# Tuning a minibinder against a thiamine S protein

The starting design is a 64-residue minibinder that sets a loop and two strands against a thiamine S protein from Methanomicrobiaceae. All structures and outcomes here are computed predictions, not measurements.

Target: MRIKIKFYARFQEYFGSEIIKEIDNNSTDTLKSIAKSVTEDNPEGQAFIFDDAGNFYDYVILMKNGERIYSDDADEISAEDGDEIRIFPPVSGG

Starting binder: SLSLFEQRLLRKIDLIVSEMKKRGHAAGAFPDDENVFIIVDGRVFTFTKDEAMDFYYVIKKLLQ

Structure prediction before any mutation:
């Protein structure tokens, strides 16, 4: 299966705008495991996304295809062929 | 490289985000090749670039 991971704003400086990940069609990879896999080569950037326990920070905004995914659901949601995962940095208040 | 339309759009979207922040919201906007994602207080609104331009003019009229 083919999964597309898109990064925005400052995350693009670490990972580029897009990474395409090819995974075995029988894979049980979750959104969290995929995001860890595509970010592991840049530990400085990865440290802005995942905490010391390996969980997404709550302030990181995740989308799967068009739906917001919350950090505590990310290891329960399996990837599907053609999925587009989007990872946004935190937004700030005025 | 951004088209003239895209440059104008992004400046207009920045005005919306700035106004939302002035009103006490956490807000940001994130373009890519196809869309503009506007995030407000944790909610993600997905627009095509034409839809985002339409949204700007609606908001501009409401704020007059």
């Amino acid at each position: 299966m083919r999964i597309k991971i898109k990064f925005y704003a400052r995350f693009q400086e670490y990972f580029g705008s897009e990474i395409i990940k090819e995974i075995d069609n029988n894979s049980t990879d979750t959104l969290k495991s995929i995001a860890k896999s595509v970010t592991e080569d840049n530990p400085e950037g990865q440290a802005f996304i995942f905490d010391d326990a390996g969980n997404f920070y709550d302030y990181v905004i995740l989308m799967k295809n068009g739906e917001r995914i919350y950090s505590d659901d990310a290891d329960e949601i399996s990837a599907e062929d053609g999925d587009e995962i989007r990872i946004f940095p935190p937004v700030s208040g005025g | 490289s951004l088209s003239l339309f895209e440059q104008r759009l992004l400046r207009k979207i920045d005005l919306i985000v700035s106004e939302m922040k002035k009103r006490g919201h956490a807000a940001g906007a994130f373009p890519d090749d196809e869309n503009v994602f506007i995030i407000v207080d944790g909610r993600v609104f997905t627009f095509t670039k034409d839809e985002a331009m339409d949204f700007y003019y609606v908001i501009k009229k409401l704020l007059q």

The binder's Phe30, Phe37, Ile39 and Val44 cover a largely hydrophobic target patch that includes Tyr8, Ile61, Met63, Phe88 and Val91. Its Lys21 and Ala27 meet the target's tail, Ser92 to Gly94. Each step below modifies the running best, initially this design.

## Step 1: I39K

The binder's Ile39, on the first strand, packs against the target's Ile61, Phe88 and Val91. If we introduce I39K, the prediction is much looser binding. No reliable pose emerges, probably because burying a charge among these oily side chains is costly.

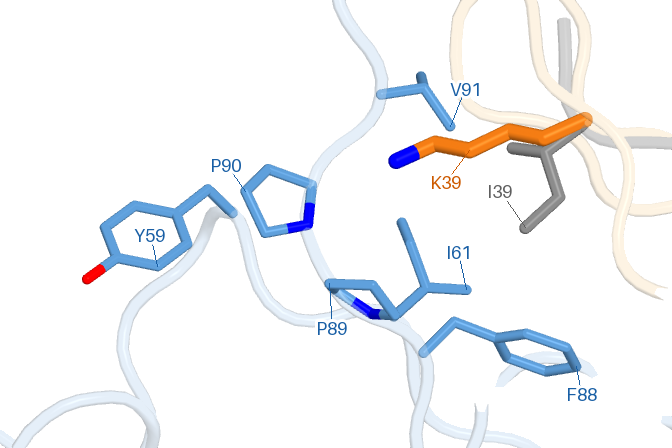
I39K near Ile61, Phe88 and Val91, with the old side chain gray, the new one orange and target residues blue. In every panel, a dashed line is a polar contact in that particular model; some don't hold up in repeat predictions, and the text doesn't count them.

## Step 2: A26S + F37M + I39A

Alongside Ile39, this changes Ala26, which grazes the target's tail, and Phe37, which rests on the target's Tyr8, Met63, Arg86 and Phe88. Basically, the trio pushes predicted binding sharply downward. The binder finds no convincing placement, perhaps because both strand positions lose hydrophobic surface at once.

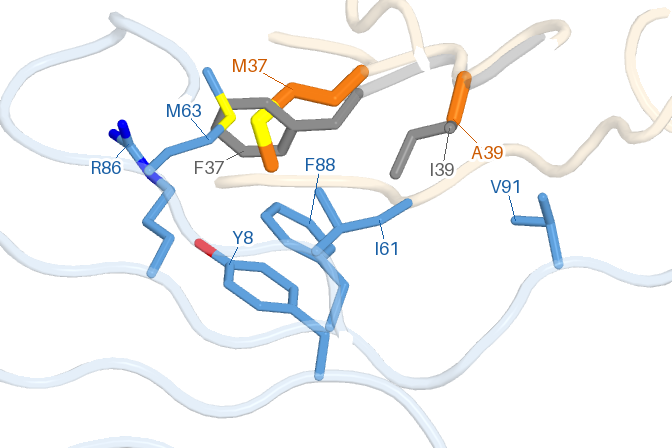
F37M and I39A beside the target's Tyr8, Ile61, Met63 and Phe88.

## Step 3: F30P + F37K

The binder's loop residue Phe30 contacts the target's Tyr8, Ala9, Phe88, Pro89 and Val91, sharing Tyr8 and Phe88 with Phe37. Assessed in the model, F30P + F37K badly underperforms the running best. Its pose is uncertain, plausibly because both aromatic rings are gone.

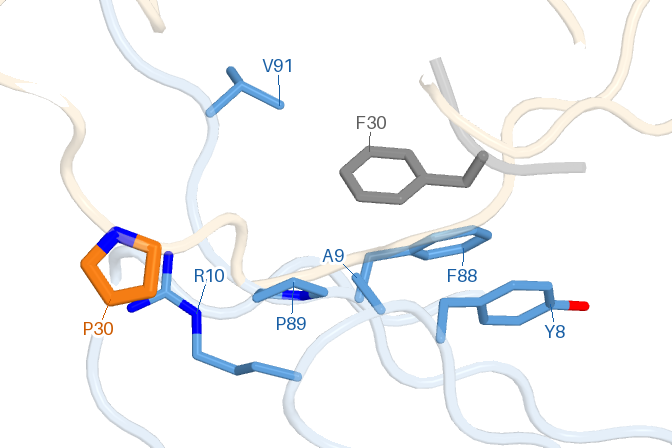
F30P by the target's Tyr8, Phe88 and Val91.

## Step 4: R11S + A27S + I39P

In the binder, Arg11 makes no lasting target contact, Ala27 hydrogen-bonds backbone to backbone with the target's Ser92, and Ile39 sits on the hydrophobic patch. Against the target, this set makes for a better predicted binder, and becomes the running best.

Ser11 stays off the interface and Ser27 keeps the backbone bond. Pro39 touches Ile61 and Val91 but not Phe88. Elsewhere, the binder's Gly42 gains a backbone hydrogen bond to the target's Tyr70, while Lys21 loses contact with Gly94. Proline may shape the strand favorably while staying nonpolar, but no single substitution can be credited.

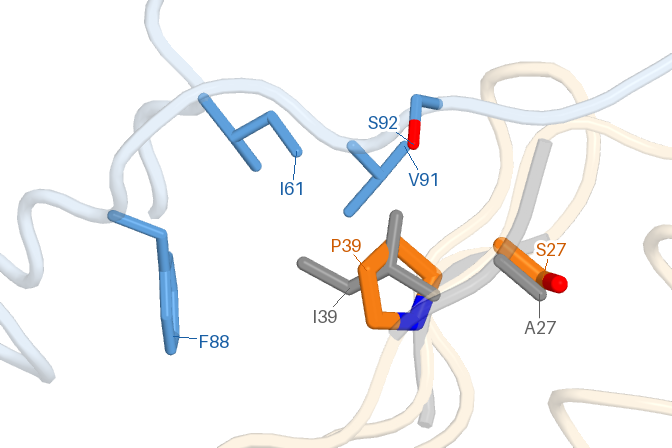
I39P and A27S with the target's Ile61, Phe88, Val91 and Ser92.

## Step 5: K21E + P31A + F37V

The binder's Lys21 now hydrogen-bonds to the target's Ser92 and leans on Gly93. Pro31 brushes Tyr8, which Phe37 also covers. With these three substitutions, predicted binding weakens greatly, and no pose is dependable. Either the reversed charge or the smaller strand residue could be responsible.

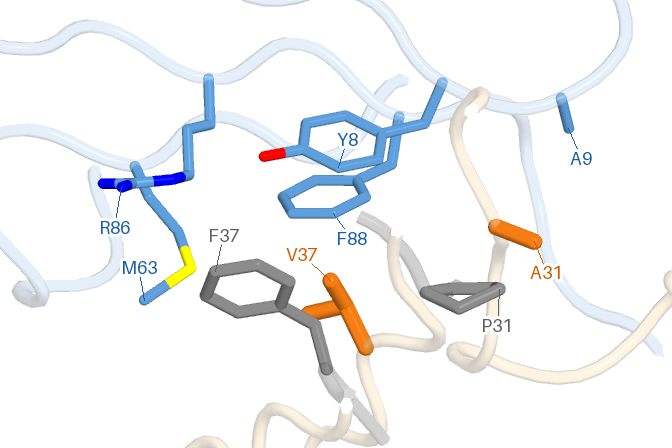
F37V and P31A near the target's Tyr8, Met63 and Phe88.

## Step 6: L10E + I13L + A26F

Leu10 and Ile13, in the binder's first helix, have no steady target partner, and Ala26 only skims the tail. In the model, this combination strongly disfavors binding to the target. The placement is unresolved, and the old contacts offer little explanation.

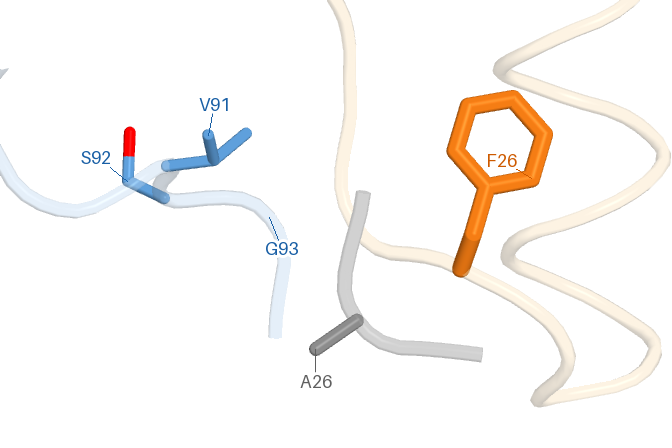
A26F beside the target's Val91, Ser92 and Gly93.

## Step 7: K21Y + F30Y + P39K

All three positions touch the target: Lys21 at the tail, Phe30 around Phe88, and Pro39 at Ile61 and Val91. If we introduce this set, we expect far looser binding. No trustworthy complex forms. Lysine at 39 is a suspect, given step 1.

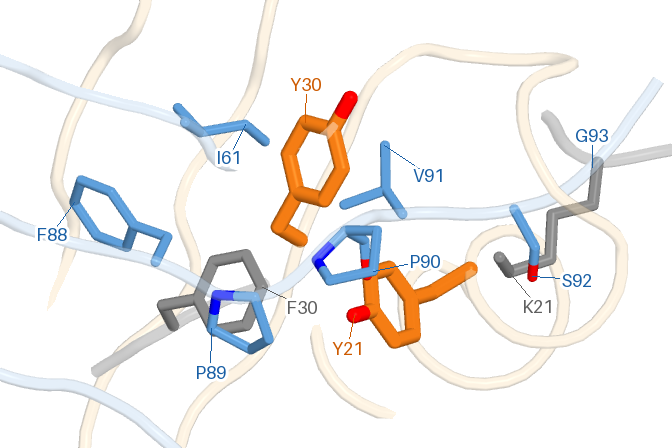
F30Y and K21Y with the target's Phe88, Val91, Ser92 and Gly93.

## Step 8: A26F

Here the binder's Ala26, lightly touching the target from Val91 to Gly94, changes alone. Basically, A26F pushes computed binding steeply downward. The pose is unreliable, so this substitution could account for step 6 by itself. The larger ring may be hard to accommodate in this version of the binder.

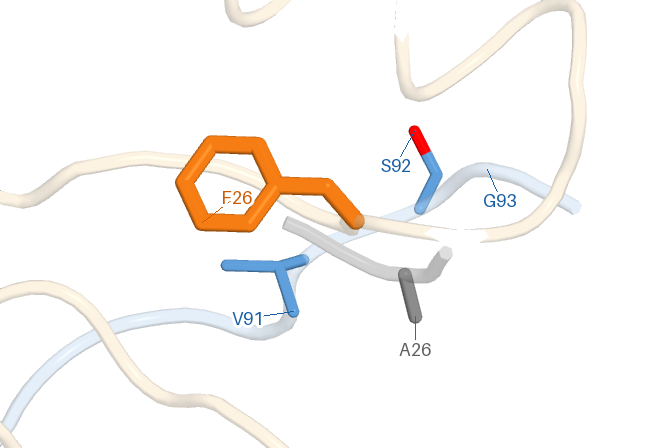
A26F next to the target's Val91, Ser92 and Gly93.

## Step 9: A26F + Y56D

The same change at Ala26 is paired with one at Tyr56, in the binder's third helix, which has no stable target contact. Assessed computationally, the pair outperforms the running best and replaces it.

Phe26 now packs against the target's Val91, Ser92 and Gly93, and Lys21 regains Gly94. Only Y56D separates this design from step 8, yet Asp56 makes no steady target contact either. It may help the binder accommodate the ring, though the contacts do not show how.

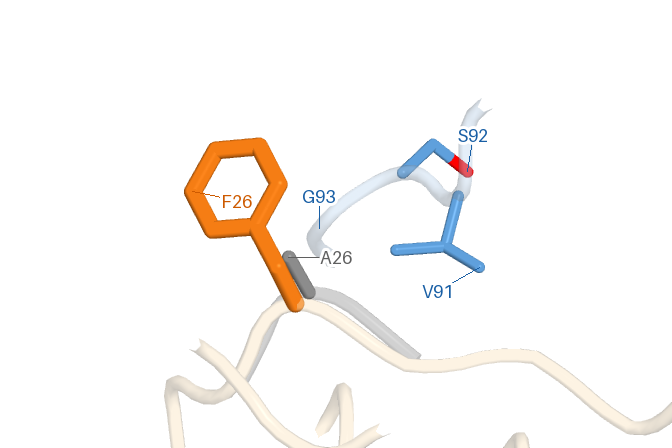
A26F and the target's tail residues Val91, Ser92 and Gly93.

## Step 10: P39Q

The binder's Pro39 lies against the target's Ile61 and Val91. Against the target, P39Q makes for a much worse predicted binder. Gln39 reaches the same residues, but Phe26 loses Val91 and Gly42 loses its bond to Tyr70. A flexible, polar side chain seems to unsettle the surrounding interface.

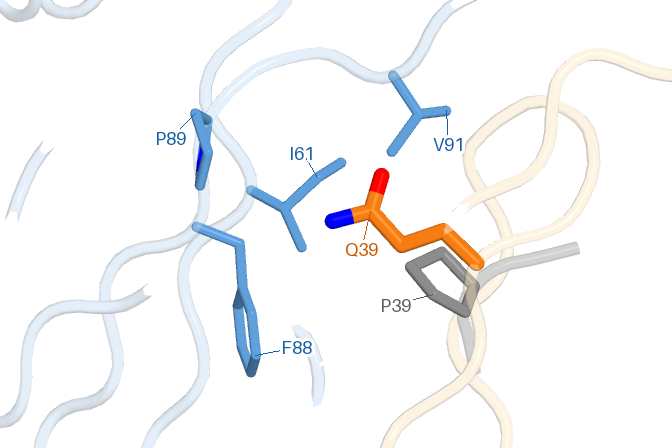
P39Q among the target's Ile61, Phe88 and Val91.

## Step 11: S27E + F30N + P31A

In the binder's loop, Ser27 bonds to the target's Ser92, Phe30 covers the hydrophobic patch and Pro31 grazes Tyr8. With all three replaced, modelled binding weakens severely, leaving no clear pose. Asparagine is probably a poor stand-in for the ring, though the other changes may contribute.

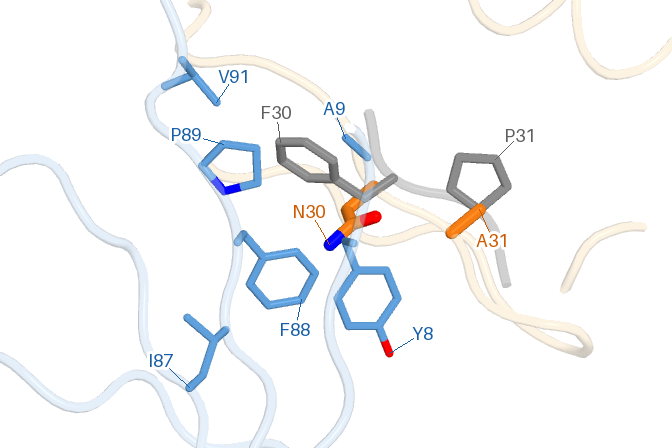
F30N and P31A near the target's Tyr8, Phe88 and Val91.

## Step 12: D32S + G42Q

The binder's Asp32 packs against and hydrogen-bonds to the target's Tyr8, while Gly42 bonds to Tyr70 through its backbone. This pair within the binding region is predicted to disfavor binding heavily. Docking becomes uncertain. Serine may be too short to replace aspartate, but the two effects cannot be separated.

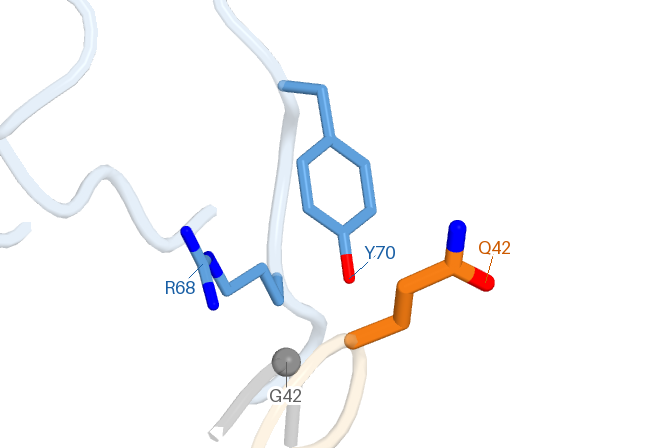
G42Q beside the target's Arg68 and Tyr70.

## Step 13: G28P + P39S

The binder's Gly28 just reaches the target's Val91, which Pro39 contacts along with Ile61. If we introduce G28P + P39S, the model shows much looser binding, without a settled pose. Proline could distort the loop, and serine puts a polar group on a nonpolar surface.

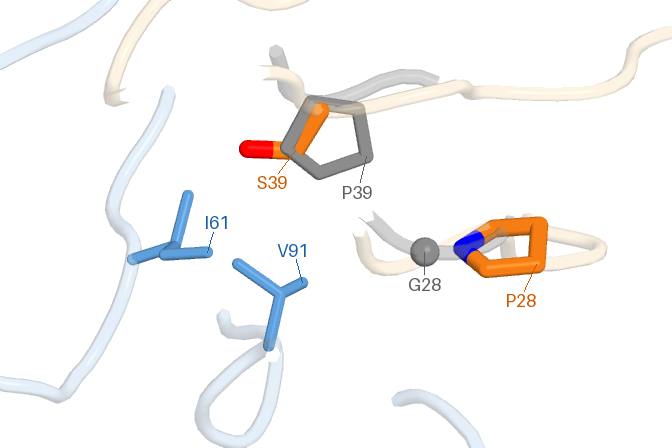
P39S and G28P with the target's Ile61 and Val91.

## Step 14: F26Y + F30Y + F37M

These three binder phenylalanines span the target from its tail across to Met63. Basically, replacing them pushes predicted binding far downward, and the placement becomes doubtful. The swaps look conservative, but together they add hydroxyls that may be hard to bury and remove a ring.

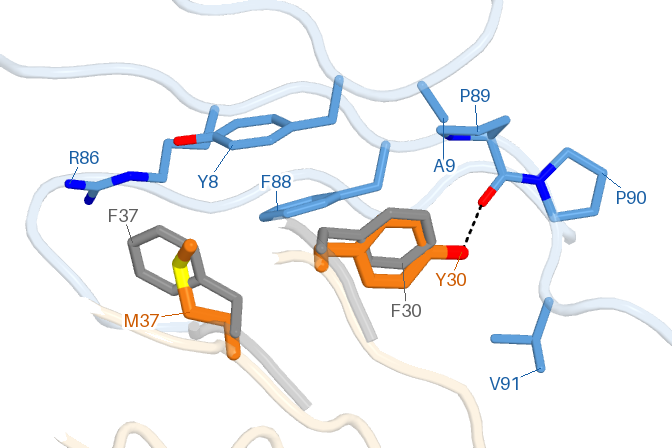
F30Y and F37M near the target's Tyr8, Arg86, Phe88 and Val91.

## Step 15: G28I

Gly28, with its faint contact to the target's Val91, now changes alone. Assessed in the model, G28I falls far below the running best and yields no credible pose. The binder's loop may need glycine's small size or backbone freedom, which would also fit step 13.

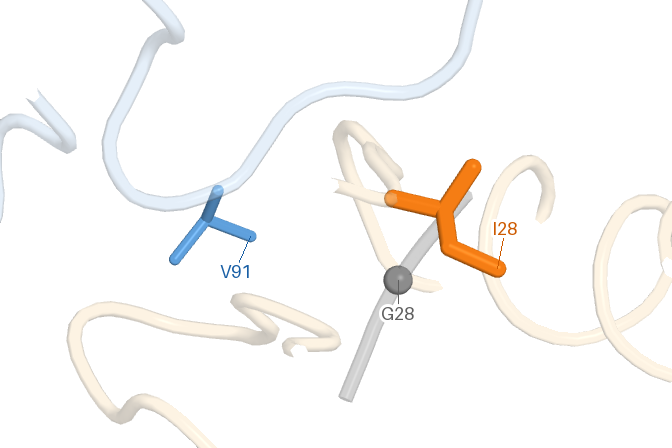
G28I next to the target's Val91.

## Step 16: F26V + F30L

The binder's Phe26 lies along the target's tail and Phe30 sits by Phe88, both touching Val91. Against the target, F26V + F30L makes for a far worse predicted binder, with no firm placement. Both replacements are hydrophobic, so size and shape probably matter too.

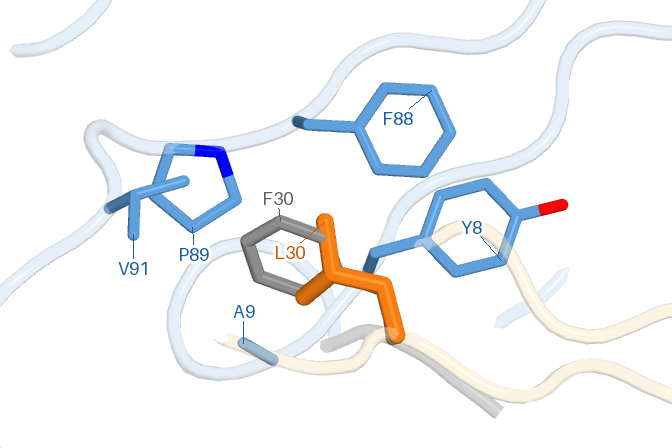
F30L with the target's Tyr8, Phe88 and Val91.

## Step 17: G42Y

The binder's Gly42, between its strands, hydrogen-bonds to the target's Tyr70. With G42Y, predicted binding holds about steady, and the running best keeps glycine. Tyr42 bonds to both Arg68 and Tyr70 through its backbone, which may explain why this position can accept a large side chain.

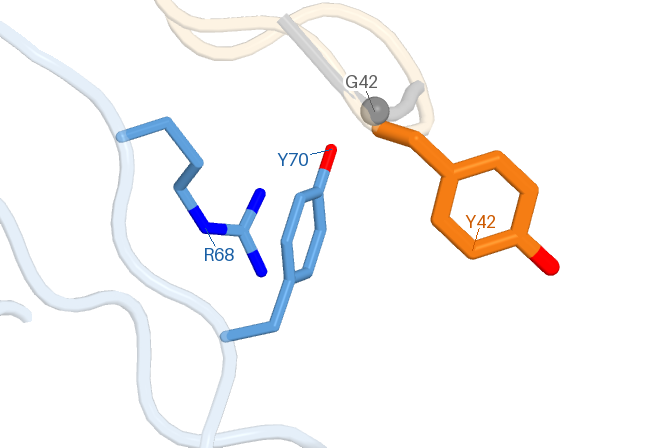
G42Y beside the target's Arg68 and Tyr70.

## Step 18: F37V

The binder's Phe37 bridges the target's Tyr8, Met63, Arg86 and Phe88. F37V within the binding region strongly disfavors modelled binding, and no reliable pose remains. Valine suits a strand but is probably too short to span this surface, which could also explain step 5.

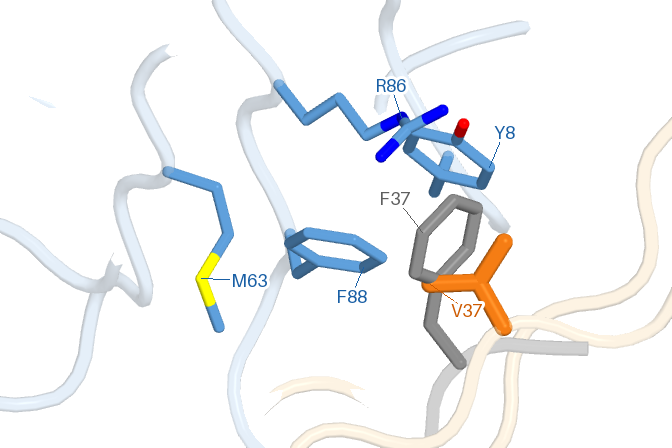
F37V facing the target's Tyr8, Met63, Arg86 and Phe88.

## Step 19: I13L

Ile13, in the binder's first helix, has no lasting target contact. If we introduce I13L, we see tighter predicted binding, and this becomes the running best. Leu13 has no steady target partner either, so contacts do not explain the gain. Leucine's greater preference for helices might.

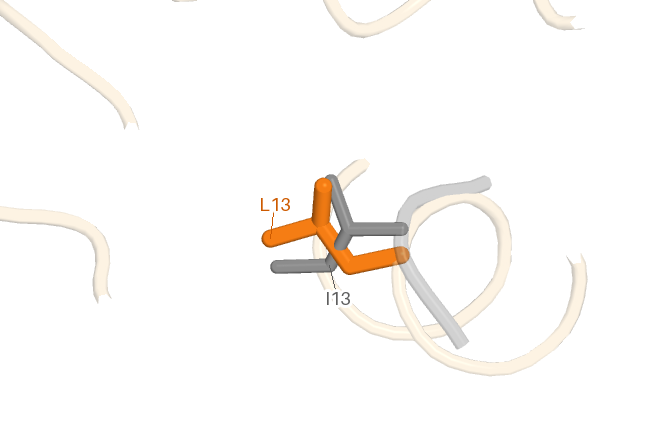
I13L, with no target residue close enough to be drawn.

## The resulting design

The best design overall carries R11S + I13L + A26F + A27S + I39P + Y56D. It is predicted to bind far better than the start, with a confidently modelled interface.

Final binder: SLSLFEQRLLSKLDLIVSEMKKRGHFSGAFPDDENVFIPVDGRVFTFTKDEAMDFDYVIKKLLQ

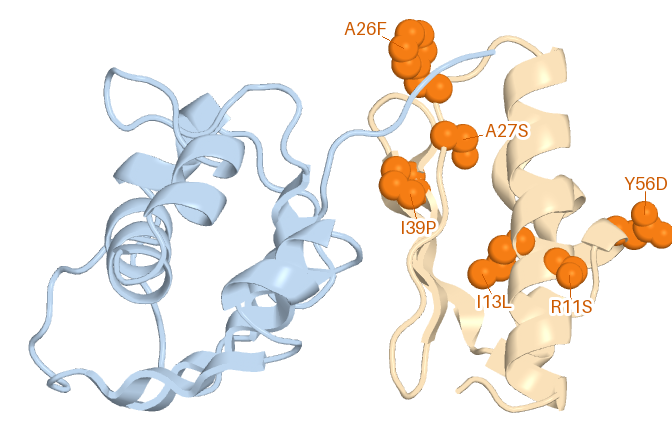
The final complex, with the target pale blue, the binder pale orange and side chains that differ from the start as orange spheres.

## What this target wants

The predictions favor phenylalanines at binder positions 30 and 37, covering the target's surface around Tyr8 and Phe88. The evidence is clearest for 37, since 30 never changes alone. Position 39 suits a nonpolar residue, proline in the best design, against Ile61 and Val91, while Val44 covers Met63.

Along the target's tail, the favored design uses Lys21, the backbone of residue 27 and Phe26, although that ring helps only in company with Asp56. Hydrogen bonds from Asp32 to the target's Tyr8 and from the backbone of residue 42 to Tyr70 complete the interface.

The predictions argue against charged or polar side chains at 39, shrinking the central rings, and replacing Gly28 with something bulky or rigid. They also reward attention to positions off the interface, such as 13 and 56.